# Nanobody replacements against a DUF1579 domain-containing protein

Target, a DUF1579 domain-containing protein from Alphaproteobacteria: MPMRCTRVFRSFGKGWIELDARWEMGGRGEYREIAMFGPMPDGTLGFRSFTNDGKRSEGRLADGTDIHPEAIAFEAEMPAGVARVIYWPLEGETGFNFAVESRTKKGWNRFMRLEFLPDADRS

Starting nanobody binder (both chains numbered sequentially): QVQLVESGGGLVQAGGSLRLSCAASGFTFPPFQMAWFRRAPGKEREFVAAINLGDGNTFYTDSVKGRFTISRDHAKNTVSLQMNSLRPEDTAVYYCAASLGVGGPHFLDYYWGQGTRVTVSA

The two are predicted to dock like this:
Amino acid sequence: MPMRCTRVFRSFGKGWIELDARWEMGGRGEYREIAMFGPMPDGTLGFRSFTNDGKRSEGRLADGTDIHPEAIAFEAEMPAGVARVIYWPLEGETGFNFAVESRTKKGWNRFMRLEFLPDADRS
Amino acid sequence: QVQLVESGGGLVQAGGSLRLSCAASGFTFPPFQMAWFRRAPGKEREFVAAINLGDGNTFYTDSVKGRFTISRDHAKNTVSLQMNSLRPEDTAVYYCAASLGVGGPHFLDYYWGQGTRVTVSA
């Protein structure tokens, strides 16, 4: 079935970035996550997010340079342990890689990877 | 209400095989990913295998690559884990998990099953 994942980043007030993330499942509805990236109460950079099925999460900016020099990573404590989400540039084109990894004794195990390209037909 | 029900665990000798199944129900939206995690005695839960339900891509932890295969039966709304060439260190409670987080920071907030025990004897 056709599936579509989209990301829209926009400025939100002073020092915040909003992410509107959507997953369209062809006739079965839409999953949606709104994330706010910015200064957390303790002064560190982080995110808080909410989903249209009632889930919440938060995380803190972390080092992702083991993946790519320009990587942006966030770590979060989840019920299954510590995880990170990482964004880094696509090689040779506009867009970005996205990955999710769980912490291990040796480092990280990746269990999600997507590539996001610009949406040529969206404002 | 969301339910994930695992089956197929049991006792098996080293070198043997088992097939685990996970039946998913009660989701308002289809899961983006289904996964298996395991917890050995005295250890933290660790990732084993995952399948993205949109594009079918699969992911495995290094210690199970080539031995375990995750697959989906779309018609039966189940996810299976075929475990071959089992070793004593594969002994654990295996948990089915489902995620609705689509590429956002929330991806790791899984729904969890109750677990099924796998014991691999030397």

All structures and binding effects were predicted from computer models of the interface, and none was measured.

## The CDR3 loop

The first candidate, Leu108Val in the binder's CDR3, rendered it less sticky toward the target in the prediction. Valine is shorter than leucine and branches closer to the backbone, but neither version had a reliable pose, so contacts could not explain the loss. The starting design was kept.

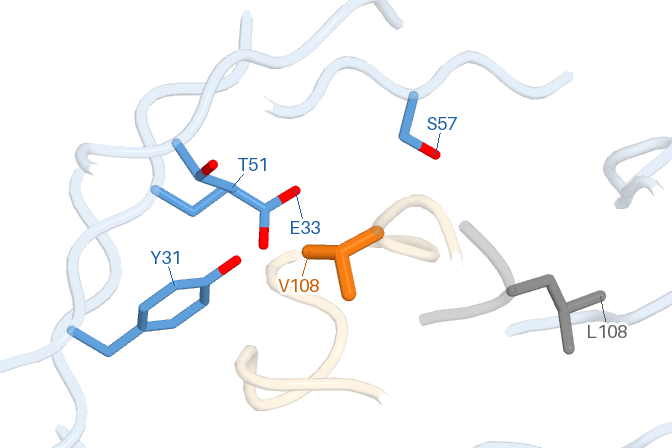
Binder Leu108Val, with the old binder laid onto the new pose, the old side chain gray, the new one orange, and target Tyr31, Glu33, Thr51 and Ser57 blue. In every panel, a dashed line is a polar contact in that particular model; only those that persist from model to model count as bonds in the text.

Gly101Leu in the binder weakened predicted binding. A bulky side chain in place of flexible glycine may have restricted CDR3, although the binder's placement remained too uncertain to tell. The replacement was dropped.

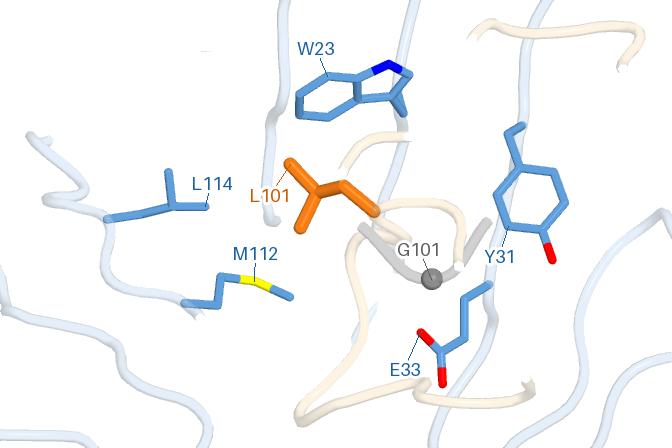
Binder Gly101Leu with target Trp23, Tyr31, Glu33 and Met112.

Introducing Phe107Trp into the starting design lowered modelled binding. It enlarged an aromatic side chain in CDR3, with no dependable pose to show what either ring touched, and it was not kept.

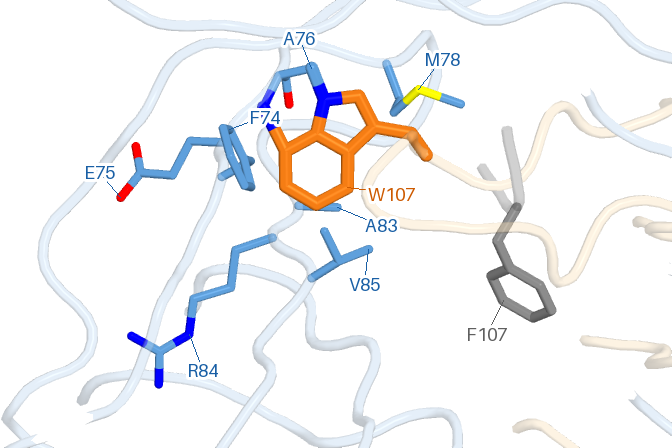
Binder Phe107Trp with target Phe74, Met78 and Val85, the old binder laid onto the new pose.

With Pro105Met in place, predicted binding stayed about level. Exchanging the rigid CDR3 proline for a flexible hydrophobic chain left the pose unresolved, and the starting design remained the best so far.

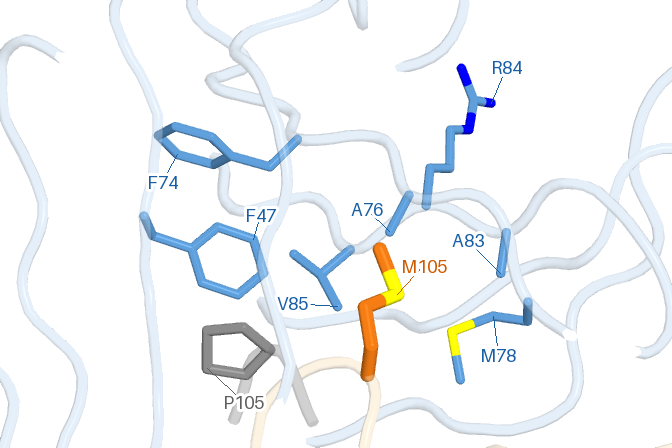
Binder Pro105Met with target Phe47, Phe74, Ala76 and Met78.

The computed verdict on Val102Gly was probably no real difference in affinity. Valine seemed to contribute little at this CDR3 position, though there were no trustworthy contacts to confirm that. The starting design again stood.

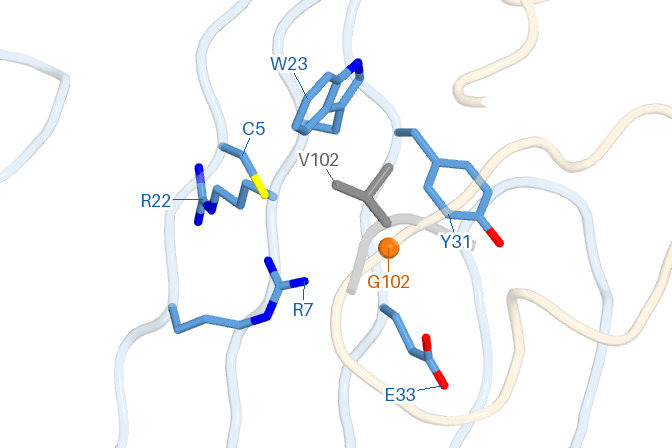
Binder Val102Gly with target Cys5, Trp23 and Tyr31.

## CDR2 and the target's N-terminus

Gly54Asp made the binder stickier toward the target in the model. The glycine version had no settled pose, whereas this candidate did, with Asp54 in CDR2 just grazing target Met1 and Met3. Such light contact did not explain the gain, which may have come indirectly from a change in the loop's shape or flexibility. This became the best design so far.

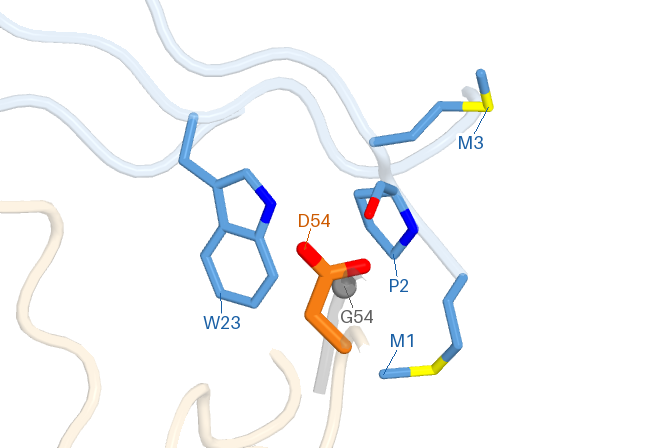
Binder Gly54Asp with target Met1, Pro2, Met3 and Trp23.

## CDR3 against the target's strands

Asp109Ile, added to the Asp54 binder, sharply weakened predicted binding. Binder Asp109 had formed a salt bridge with target Lys55 and rested against target Met78 and Pro79. With isoleucine, the binder could no longer be placed reliably, plausibly because the charge pair was gone. Aspartate was retained.

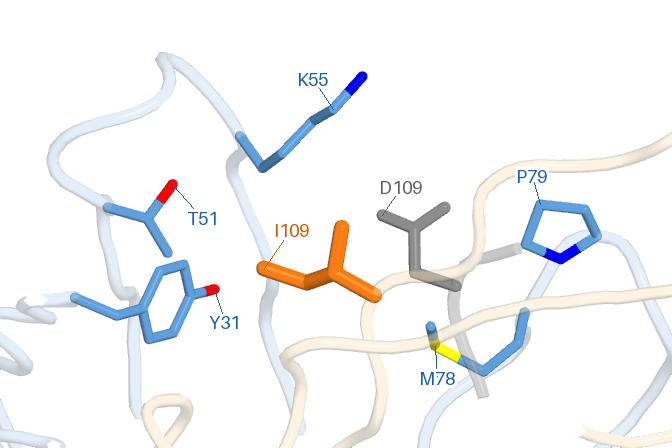
Binder Asp109Ile with target Lys55, Met78 and Pro79.

Introducing Leu108Arg lowered computed binding. Binder Leu108 had nestled against target Ala83, Val100, Ser102 and Phe111, while the arginine candidate had no clear pose. That mostly nonpolar patch was probably a poor home for a long, charged side chain, and leucine stayed.

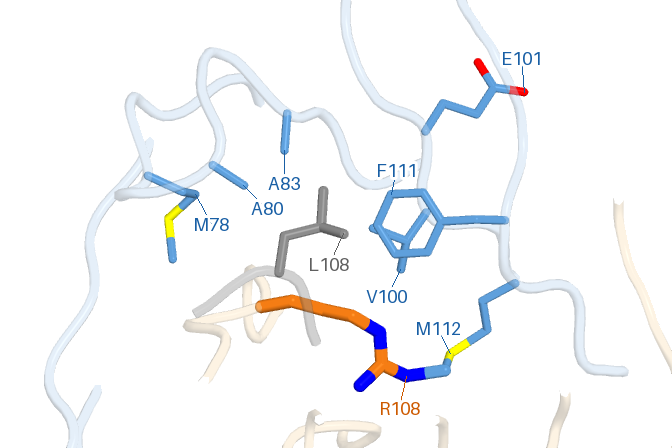
Binder Leu108Arg with target Met78, Ala83, Val100 and Phe111.

With Gly104Arg in place, expected binding fell. Binder Gly104 had only brushed target Arg7, Glu33, Val85, Phe98 and Val100, and the pose became uncertain with arginine. The loop may have needed glycine's small size or backbone freedom here. The candidate was set aside.

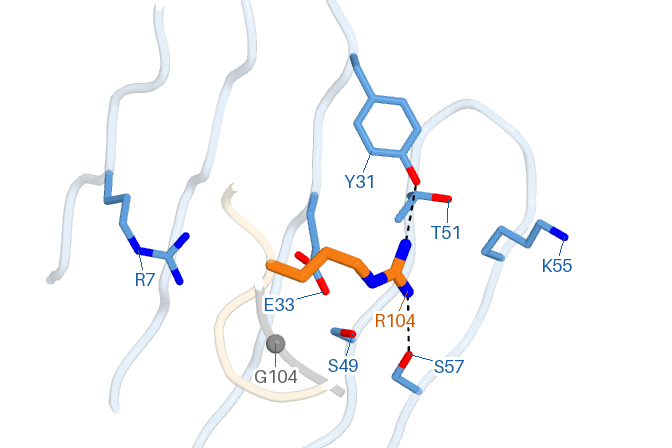
Binder Gly104Arg with target Arg7, Tyr31, Glu33 and Ser49.

For Val102Trp, the prediction was a large gain in affinity. Binder Val102 had touched target Cys5, Trp23 and Tyr31. Tryptophan kept both aromatic partners and exchanged the cysteine for target Met3 and Met25. Its broad ring probably covered this hydrophobic patch as valine could not, which would also fit the earlier indifference to glycine.

Elsewhere, binder Asn52 gained a hydrogen bond to the backbone of target Phe111, binder Phe29 reached target Asp53, and binder Phe107 traded target Met112 for Glu101. Binder Phe32 and Leu100 lost contact with target Trp23 and Tyr31, respectively. Trp102 was carried forward alongside Asp54.

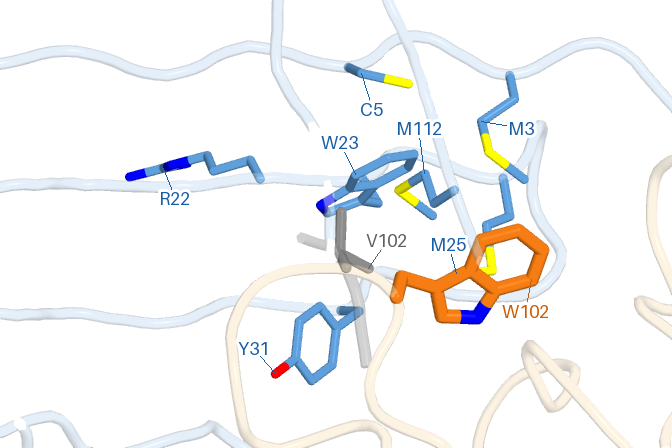
Binder Val102Trp with target Met3, Trp23, Met25 and Tyr31.

Asp109Leu left the binder far less sticky in the prediction and was discarded. In the best design so far, Asp109 still paired with target Lys55 and lay against target Pro79, whereas leucine gave no credible pose. Two differently shaped hydrophobic residues had now fared alike, suggesting that the negative charge was what mattered.

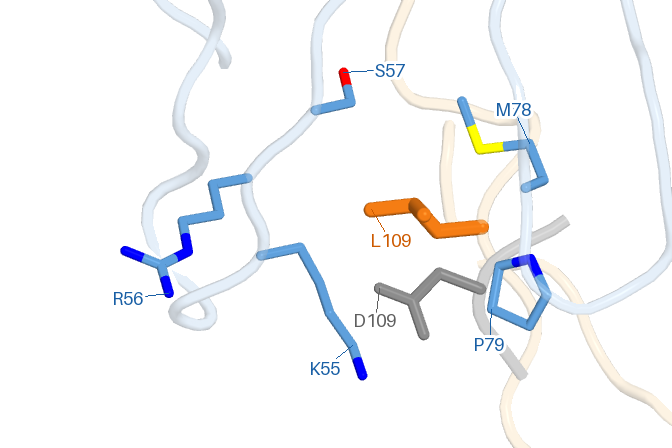
Binder Asp109Leu with target Lys55, Met78 and Pro79.

## CDR1 beside target Met25 and Tyr31

Phe29Tyr in the binder left predicted binding much as it was. Both rings lay against target Met25, Gly29, Glu30, Tyr31 and Asp53, so the extra hydroxyl appeared to be tolerated. Binder Pro30 picked up target Met1, binder Tyr111 met target Asp53, and the backbone of binder Trp102 formed a hydrogen bond to target Trp23. These additions brought no clear advantage, and phenylalanine was kept.

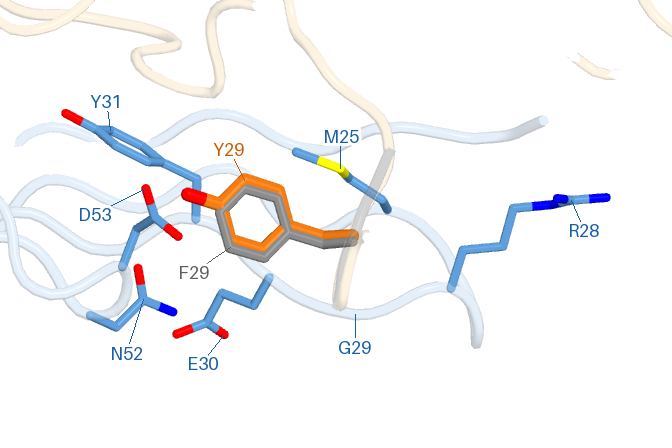
Binder Phe29Tyr with target Met25, Gly29, Glu30, Tyr31 and Asp53.

## The middle of CDR3

Introducing Leu108Phe lowered modelled binding steeply. Binder Leu108 had contacted target Met78, Gly81, Val82, Ala83 and Ser102, with a backbone-to-backbone hydrogen bond to target Ala80. Phenylalanine reached target Val100, Glu101 and Phe111 but gave up Gly81, Val82 and that hydrogen bond.

The neighbouring binder Phe107 also lost target Glu101 and Ser102, and binder Phe29 lost target Gly29, although binder Asp109 gained target Met78. Together with the valine and arginine results, this suggested that the site favored leucine's shape as well as its hydrophobicity. Leucine remained.

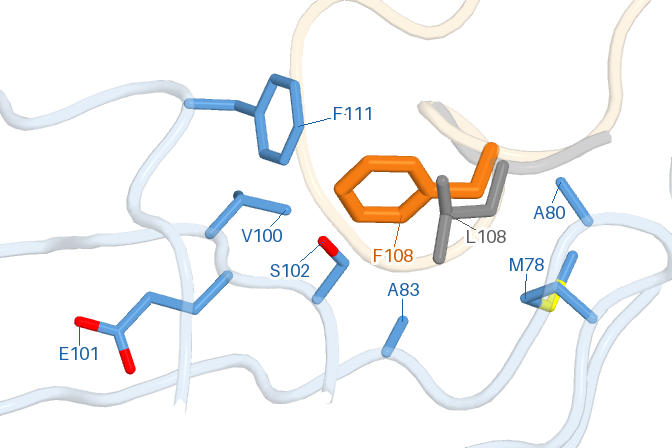
Binder Leu108Phe with target Met78, Ala80, Ala83, Val100 and Phe111.

With Phe107Ile in place, predicted binding rose greatly. Binder Phe107 had touched target Val100, Glu101, Ser102 and Phe111, and isoleucine kept only the hydrophobic pair, Val100 and Phe111. Farther away, binder Phe59 in CDR2 gained target Asn109 and Arg110, and binder framework residue Asp62 formed a salt bridge with target Lys106. Binder Trp102 lost target Met3.

The smaller side chain may have let the rest of the nanobody settle more closely, a reading consistent with the earlier loss on enlarging it to tryptophan. Ile107 joined Asp54 and Trp102 in the best design so far.

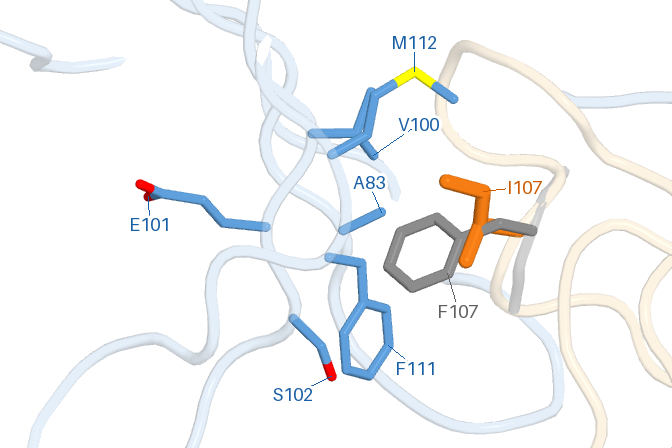
Binder Phe107Ile with target Val100, Glu101, Ser102 and Phe111.

The model's reading of Trp102Val was a large loss in affinity. Binder Trp102 had covered target Pro2, Trp23, Met25 and Tyr31. Valine held only the two aromatics and added a hydrogen bond from its backbone to target Arg7.

The pose shifted, moving binder Phe32 from target Phe111 to Trp23 and Leu114. Binder Gln33 stopped packing against target Phe111 and took over the hydrogen bond to its backbone from binder Asn52. The result again pointed to the value of a large ring here, and tryptophan was retained.

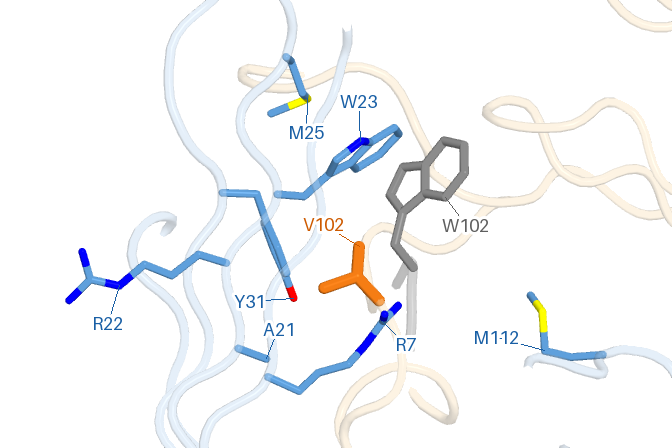
Binder Trp102Val with target Arg7, Trp23, Met25 and Tyr31.

His106Gly was predicted to render the binder much less sticky toward the target. Binder His106 had sat among target Glu33, Thr51, Lys55, Arg56 and Ser57, hydrogen bonding to target Ser49 and Ser57. Glycine offered only a backbone hydrogen bond to target Glu33.

As the pose moved, binder Phe29 left target Asp53, and binder Phe32 and Gln33 traded packing against target Phe111 for Leu114 and Met112, respectively. Binder Gln33 also gained a hydrogen bond to the backbone of target Phe111. Histidine had probably anchored the loop in this polar patch, and it was kept.

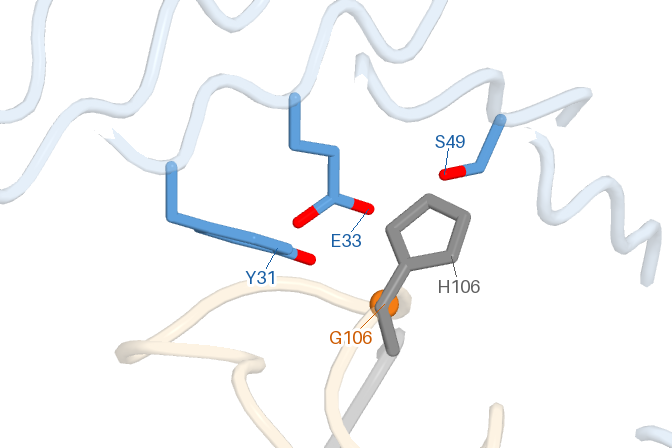
Binder His106Gly with target Tyr31, Glu33 and Ser49, the old binder laid onto the new pose.

## The whole interface

The best design overall carried Gly54Asp, Val102Trp and Phe107Ile, and its predicted binding ranked far above that of the start.

Its sequence was: QVQLVESGGGLVQAGGSLRLSCAASGFTFPPFQMAWFRRAPGKEREFVAAINLDDGNTFYTDSVKGRFTISRDHAKNTVSLQMNSLRPEDTAVYYCAASLGWGGPHILDYYWGQGTRVTVSA

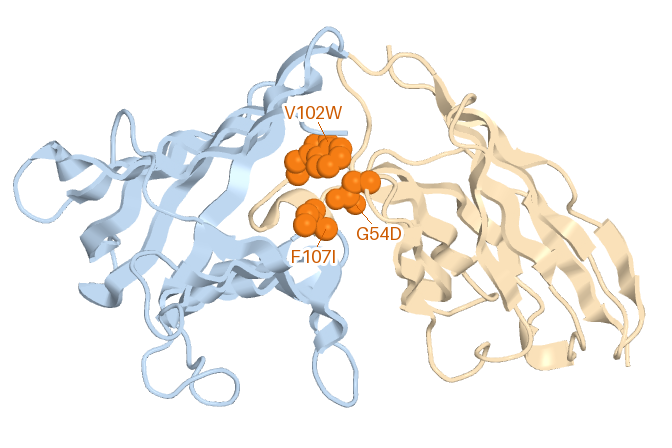
The whole final complex, with the target pale blue, the binder pale orange and the side chains that differ from the start as orange spheres.

The predictions favored an interface carried by CDR3. Its hydrophobic side chains did best when matched in size to their sites: a broad tryptophan at binder position 102 against target Trp23, Met25 and Tyr31, a compact isoleucine at 107 against target Val100 and Phe111, and leucine at 108 beside target Met78 and Ala83. The favored polar anchors were binder His106, bonded to target Ser49 and Ser57, and binder Asp109, paired with target Lys55. Outside CDR3, binder position 29 accepted phenylalanine or tyrosine, and aspartate outranked glycine at 54. Binder Asn52, Phe59 and Asp62 made supporting contacts but were never varied.

The predictions disfavored hydrophobic replacements at binder position 109, removing the side chain at 106, shrinking 102 to valine, and valine, arginine or phenylalanine at 108. They also argued against aromatic bulk at 107 and against large side chains in place of the glycines at 101 and 104.